A minibinder against a MoaD/ThiS family protein

An isoleucine sits in a loop near the C-terminus of the target, just after two prolines and just before a glycine-rich tail. The target is a MoaD/ThiS family protein from a Chloroflexota bacterium, and the binder is a helical miniprotein of 82 residues. Every structure and binding effect described here is computed, and none is measured.

Target sequence: MARVTLYGGLRRLGRASGQEAPGATVRVVLNTLCATNVELARALLDGNGDLRPHVRVLVNGRDIELMRRLDTPLDESDQVAIFPPIAGGGQQYGRGMK

Starting binder: SEEEREENEQFAESMVELAEELADLLGVDRRLIRRIVRKAVRLLRSGKMSREEAQKLYNRMIDPATRGGEPEAFERIAKELD

Here is the predicted structure of the unmutated complex.
């Protein structure tokens, strides 16, 4: 199980000291966490199960975009950090309306 | 507008919080992170930087591994904002 730490406003949706989740890849770990936490799922994932824009996932301090993204392999020693989009991006929800 | 200014302020406060948490995670000197963020916040509040541009700057900070993950990468970012 990898240790997952939620940052920023996401801290309210999990444990302050982080939490462990089973999964052989980032995708499985995220799906495991979100399966029992609707508010976290809404914050992290779109309707297709992909990460929402500007959500960042780091494995041992490295952005998964530099690895295999959601297919990045994980083991028990790995530390996963999840950062939300910067708050106040409400205009981003309307950015396609212009 | 008043609503846009409020959104910029909320965005700035969130960016400061997240950048400091990033600095702790990566072991980067908080002074470097605060310097970058303070400059970005001034530009955002004055309208010289959009929230989209500030987001891109933040994305560069959260991905220092692209530049080797060294404090010098953050120093270069800070100088670019001068």
């Amino acid at each position: 199980m990898a240790r997952v730490t939620l940052y920023g406003g996401l801290r309210r949706l999990g444990r302050a000291s982080g939490q462990e989740a089973p999964g052989a890849t980032v995708r499985v770990v995220l799906n495991t966490l979100c399966a029992t936490n609707v508010e976290l799922a809404r914050a992290l994932l779109d309707g297709n199960g992909d990460l929402r824009p500007h959500v960042r996932v780091l494995v041992n301090g490295r952005d998964i975009e530099l690895m295999r993204r959601l297919d990045t392999p994980l083991d028990e020693s790995d530390q996963v950090a999840i950062f939300p989009p910067i708050a106040g991006g409400g205009q981003q929800y309307g950015r396609g309306m212009k | 507008s008043e609503e846009e200014r409020e959104e910029n302020e909320q965005f700035a406060e969130s960016m400061v919080e997240l950048a400091e948490e990033l600095a702790d995670l990566l072991g980067v000197d908080r002074r470097l992170i605060r310097r970058i963020v303070r400059k970005a916040v001034r530009l955002l509040r004055s309208g010289k930087m959009s929230r989209e541009e500030a987001q891109k700057l933040y994305n560069r900070m959260i991905d220092p591994a692209t530049r080797g993950g060294e404090p010098e990468a953050f120093e270069r970012i800070a100088k670019e904002l001068d």

The isoleucine is I86, and in the starting model the binder's F11, M15 and L18 (helix 1) and Q55 and Y58 (helix 3) surround it. Beside it lies a strand surface formed by the target's R56, L58 and F83, while the binder's E21 reaches the target's Y7, G8 and R11. Each mutant is made from the incumbent, the best design so far, and compared with it. Mutations always refer to the binder.

(1) Q55R+Y58W+A65H alters helix 3, where Q55 rests against the target's H54 and I86, Y58 also lies on I86, and A65 makes no lasting contact. According to the prediction, the mutant is worse at holding the target. R55 keeps H54 but leaves I86, W58 stays on I86, H65 finds no partner, and the binder's L26 loses the target's G61. Two enlarged side chains may crowd this region. The starting design stays.

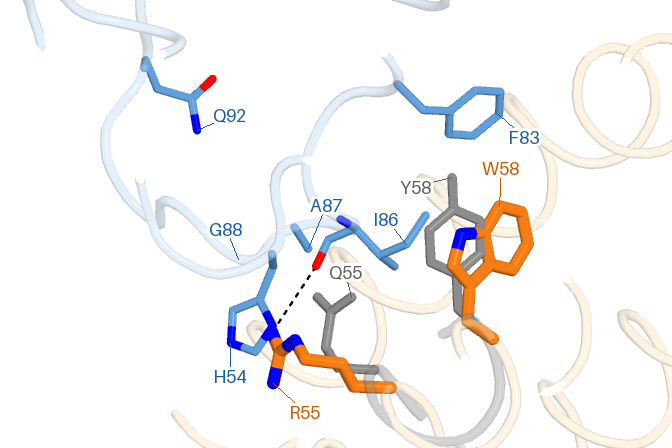
Q55R+Y58W near the target's H54, F83 and I86, with old side chains gray, new ones orange and target residues blue. In every panel, a dashed line is a polar contact in that particular model; the text follows the consensus of the predictions, so the two can differ.

(2) In E17D+L22K+N59I, the original L22 sits on the target's F83, while E17 grazes G8 and N59 grazes H54 and R56. The predicted interface is far worse than the incumbent's, and no reliable binding geometry emerges. A lysine forced against an aromatic ring in place of leucine is a plausible cause, though the other mutations may contribute.

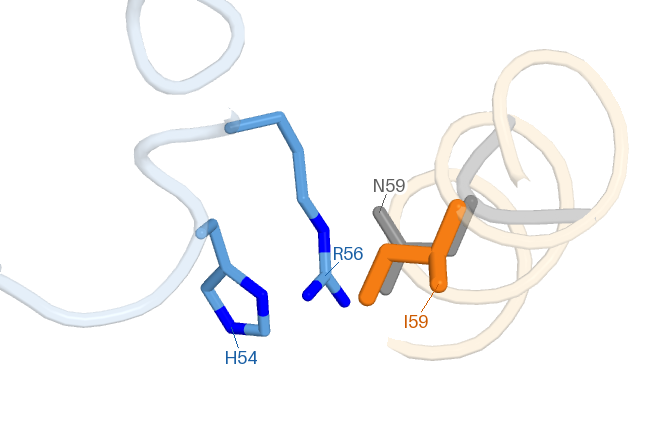
N59I laid onto the earlier design's pose, beside the target's H54 and R56.

(3) F11I+Q55F+Y58W replaces three residues that touch the target's I86, with F11 also reaching G88 and Q55 reaching H54. Predicted binding falls steeply. I11 now touches only A87, F55 and W58 lie on I86, and the binder's S14 loses both its packing and its backbone hydrogen bond with the target's A87. More aromatic bulk may distort the fit around the loop.

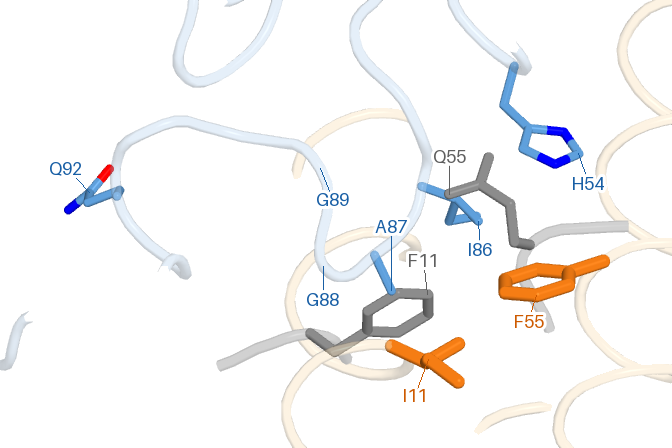
Q55F+F11I with the target's H54 and its loop from I86 to G89.

(4) E7I+Q55M+I62K changes E7, which brushes the target's Q91, Q55, on H54 and I86, and I62, on R56 and L58. With these in place, the binder is predicted to underperform the incumbent by a wide margin. The model cannot dock it convincingly. K62 would bring a positive charge up to the target's R56, which offers one explanation.

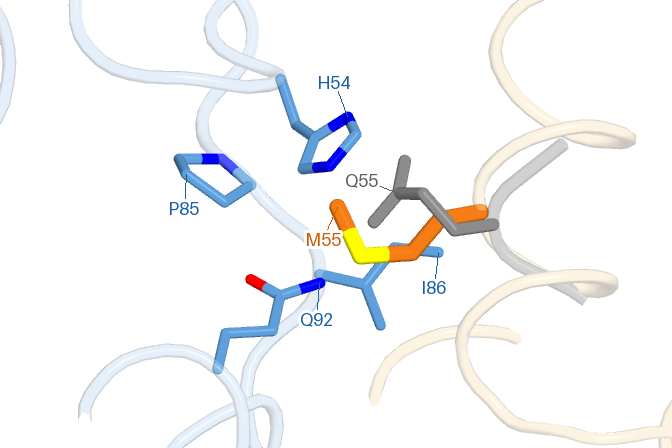
Q55M laid onto the earlier design's pose, near the target's H54, P85 and I86.

(5) S14N replaces a helix 1 serine that touches the target's A87 and hydrogen-bonds to its backbone. Predicted engagement of the target is essentially unchanged. N14 moves both interactions to I86, and the binder's F11 picks up A87. One backbone hydrogen bond apparently substitutes for another, and the incumbent stays.

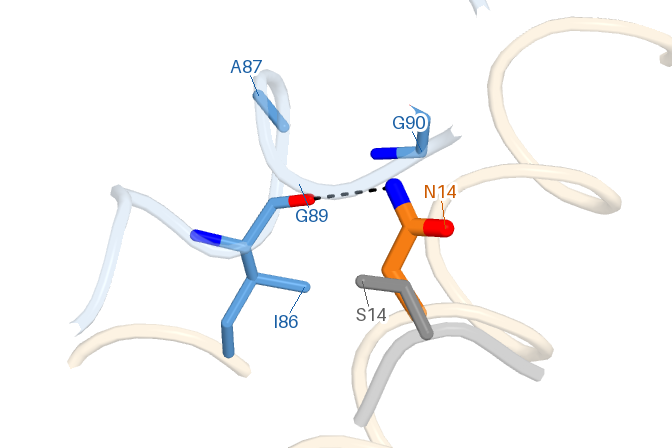
S14N beside the target's I86 and A87.

(6) S14G+R60K+T66R removes the same serine from the target's A87 and changes two helix 3 residues without lasting contacts. The prediction makes this mutant worse at holding the target. G14 only skims I86, R66 skims the target's E65, and K60 has no partner, although Q55 gains a hydrogen bond to the I86 backbone. Glycine offers no side chain and tends to loosen helices, which may account for the loss.

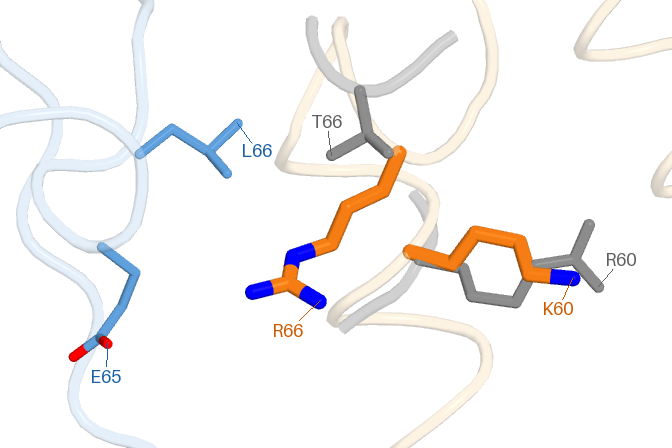
T66R+R60K with the target's E65 and L66.

(7) F11L shrinks the side chain lying on the target's I86 and G88. The modelled interface is about equal to the incumbent's. L11 touches I86 and A87, and the binder shifts: its S14 trades A87 for the I86 backbone, E17 gains G8, L25 gains Y7, and L22 leaves F83. Gains and losses seem to cancel, so the ring at position 11 looks dispensable. The mutation is not kept.

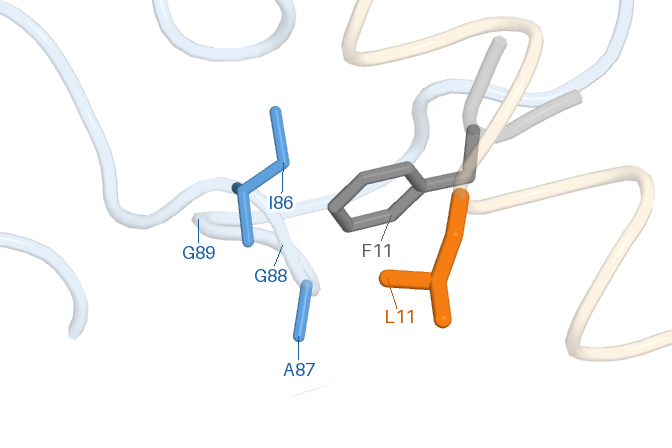
F11L against the target's I86, A87 and G88.

(8) L25A trims a helix 1 leucine that rests on the target's F83. Predicted binding goes down. Alanine still touches F83, but the neighbouring L26 loses the target's G61. A methyl group probably fills too little space to seat this end of the helix on the strands.

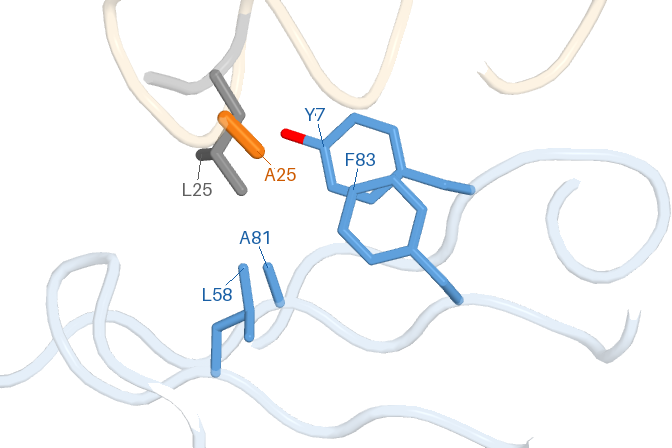
L25A facing the target's Y7, L58, A81 and F83.

(9) Y58F removes the hydroxyl from a ring that lies on the target's I86. With it in place, the binder is predicted to outbind the incumbent. F58 remains on I86, Q55 gains a hydrogen bond to that residue's backbone, and N59 settles against the target's R56. The hydroxyl was probably ill suited to these nonpolar surroundings, and its removal may let helix 3 sit closer. Y58F becomes the incumbent.

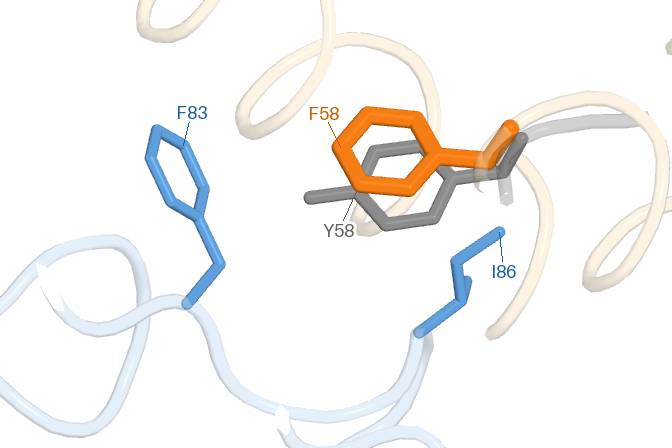
Y58F beside the target's F83 and I86.

(10) F11A+L22R+R51V changes F11, now on the target's I86 and A87, L22, on F83, and R51, which has no stable contact. Predicted engagement of the target wanes sharply, leaving no trustworthy model of the complex. As in mutant 2, a positive charge replaces the leucine facing F83. That shared feature is suggestive, but the loss of bulk at position 11 could also matter.

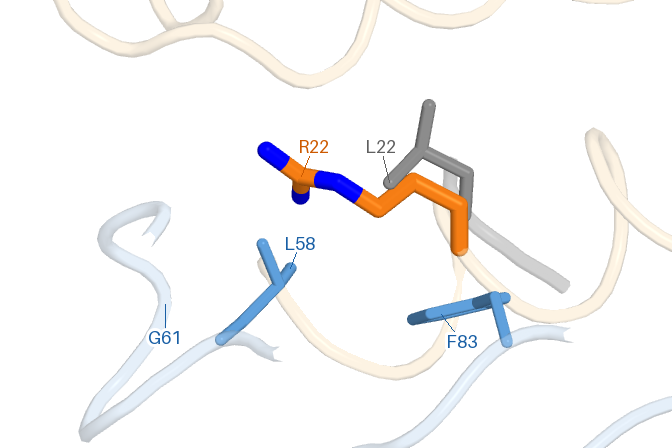
L22R with the target's L58, G61 and F83.

(11) In F11T+L25H+N59D, F11 starts on the target's I86 and A87, L25 on F83, and N59 hydrogen-bonded to H54 and R56. According to the prediction, the mutant is better at holding the target. T11 keeps I86, H25 lies on Y7 and A81 and hydrogen-bonds to Y7, and D59 retains its bond to H54 while forming a salt bridge with R56. The binder's L18 gains Y7, and S14 loses its bond to A87. The new polar pairings plausibly outweigh that loss, although none is tested alone. All three mutations are carried forward.

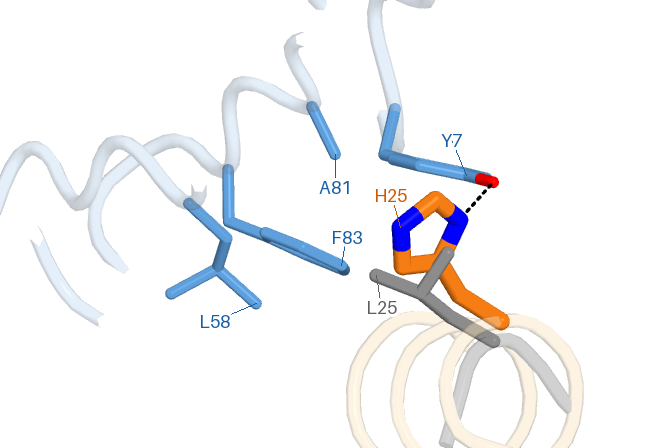
L25H among the target's Y7, L58, A81 and F83.

(12) S50T changes a binder loop residue with no persistent target contact. The predicted interface is about as good as the incumbent's. Threonine likewise finds no partner, as expected of a conservative change away from the interface, and it is not retained.

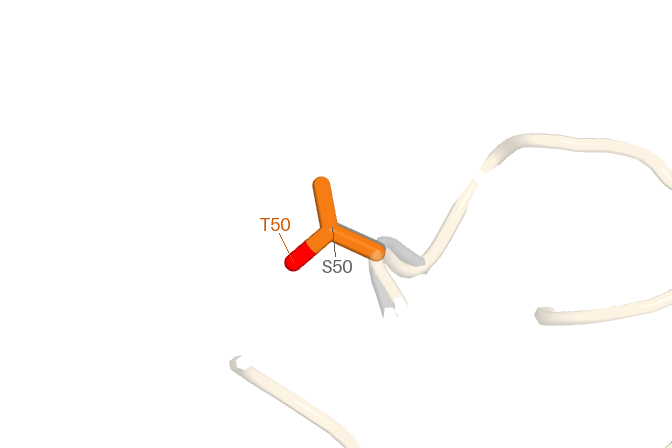
S50T, with no target residue close enough to be drawn.

(13) E6R+I62V+P64V alters I62, which by now only grazes the target's R56 and D63, together with two residues lacking steady contacts. Predicted binding rises. V62 rests against R56, while R6 and V64 remain off the target. The binder's D63 gains a salt bridge with R56, D59 a backbone hydrogen bond with R56, and E17 a salt bridge with the target's R12. Removing a proline may regularize helix 3, and valine may leave the arginine more room, but the effects cannot be separated. This mutant becomes the incumbent.

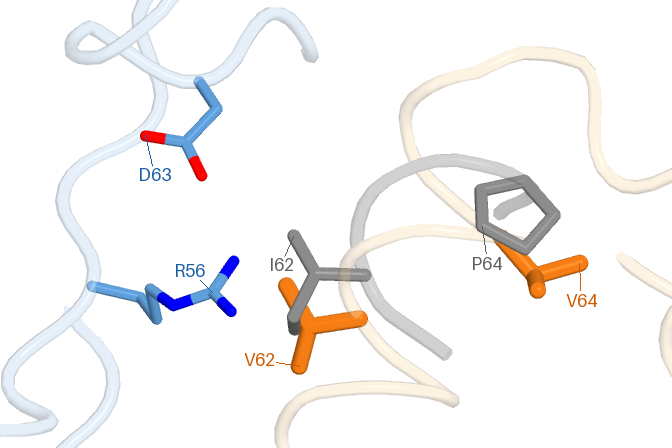
I62V+P64V near the target's R56 and D63.

(14) Q55H replaces a glutamine that now touches the target's H54, P85 and I86 and hydrogen-bonds to the backbone of I86 and A87. The mutant is predicted to match the incumbent. H55 preserves all of this except the A87 bond, which the binder's T11 and S14 now supply. The binder's E7 also gains G89, while L18 loses the target's Y7. The exchange looks even, and glutamine stays.

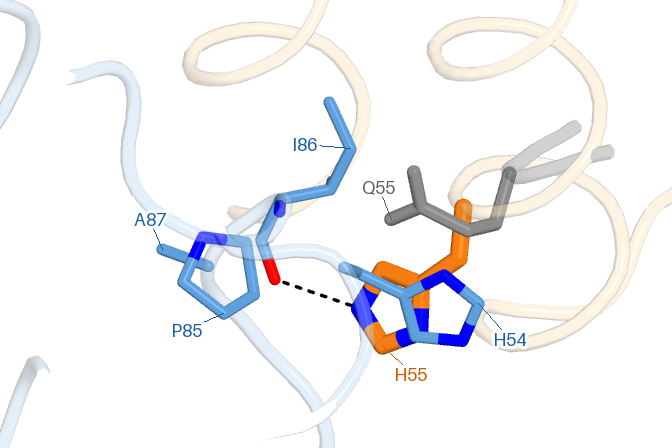
Q55H with the target's H54, P85, I86 and A87.

(15) E7Y changes an early helix 1 residue that has no lasting contact in the incumbent. Predicted engagement of the target stays about the same. The new tyrosine lies against the target's R95, but a contact with this probably mobile tail seems to add little, and the mutation is dropped.

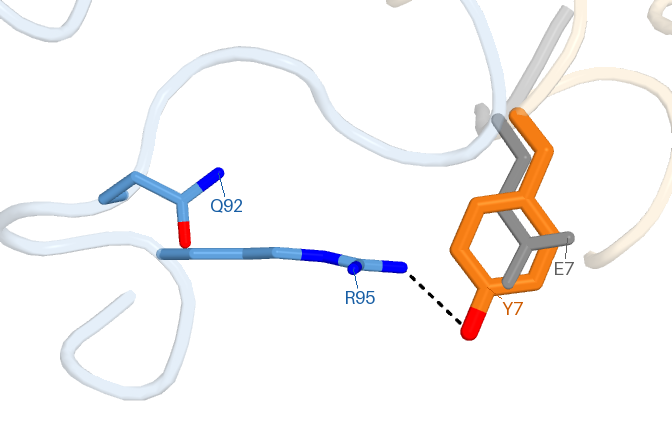
E7Y near the target's Q92 and R95.

(16) E17D shortens a side chain that touches the target's G8 and forms a salt bridge with R12. The prediction makes the binder no better or worse at holding the target. D17 leaves both and pairs with the target's R11, so either arginine apparently serves. This also suggests that E17D alone does not explain mutant 2, although the background differs. Glutamate stays.

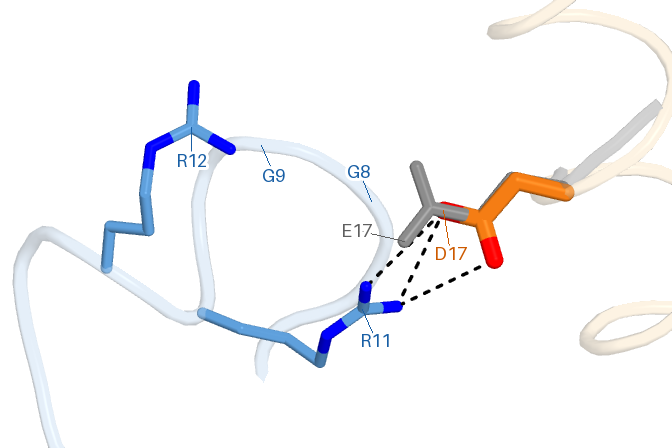
E17D facing the target's G8, R11 and R12.

(17) E3W+S14Y+L18W enlarges three helix 1 residues: E3 has no steady contact, S14 touches the target's I86, and L18 spans Y7, G8, P84 and I86. The predicted interface is far worse than the incumbent's. W3 finds no partner, Y14 leaves I86 to hydrogen-bond with the target's Q92, and W18 trades Y7 for P85. The binder's E17 loses both G8 and its salt bridge with R12. The large rings at 14 and 18 may wedge the helix out of position.

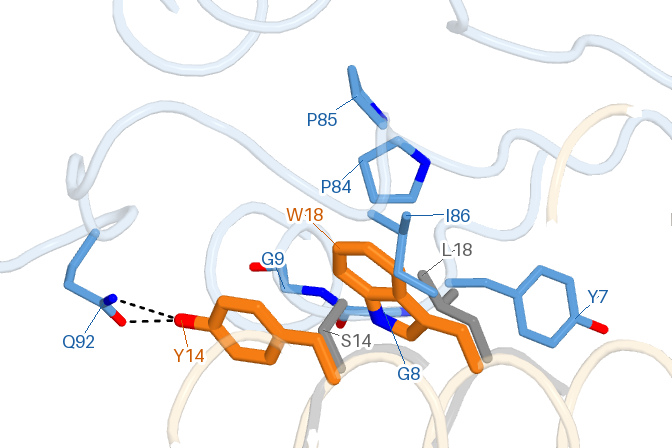
L18W+S14Y with the target's Y7, G8, P84, P85, I86 and Q92.

The best design overall is mutant 13, which differs from the start by E6R+F11T+L25H+Y58F+N59D+I62V+P64V. It is predicted to bind far better than the starting design, and its interface is modelled with confidence.

Final binder: SEEERRENEQTAESMVELAEELADHLGVDRRLIRRIVRKAVRLLRSGKMSREEAQKLFDRMVDVATRGGEPEAFERIAKELD

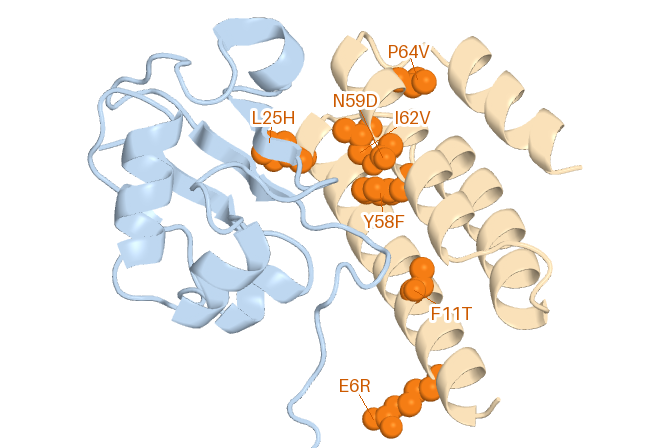
The whole final complex, with the target pale blue, the binder pale orange and side chains that differ from the start as orange spheres.

The predictions favor a close, mostly nonpolar enclosure for the target's I86, built from the binder's M15, L18 and F58, with T11 and S14 at the rim. Phenylalanine in place of tyrosine at 58 is the only gain isolated by a single mutation. Position 11 does not need a ring, serine or asparagine suits 14, and glutamine or histidine at 55 can hydrogen-bond to the loop's backbone.

Over the target's strands, the models favor leucines at 22 and 26, covering F83 and L58, and a side chain larger than alanine at 25, where histidine can bond to the target's Y7. They also favor acids opposite the target's arginines: binder positions 59 and 63 for R56, with valine alongside at 62, and positions 17 and 21 for R12 and R11. The binder's D63 does, however, lie close to the like charge of the target's D63.

The features to avoid, inferred from mutants with several changes, are positive charges at 22 or 62, glycine at 14, and oversized side chains at 14, 18, 55 or 58. Reaching for the far end of the target's tail brings no predicted benefit.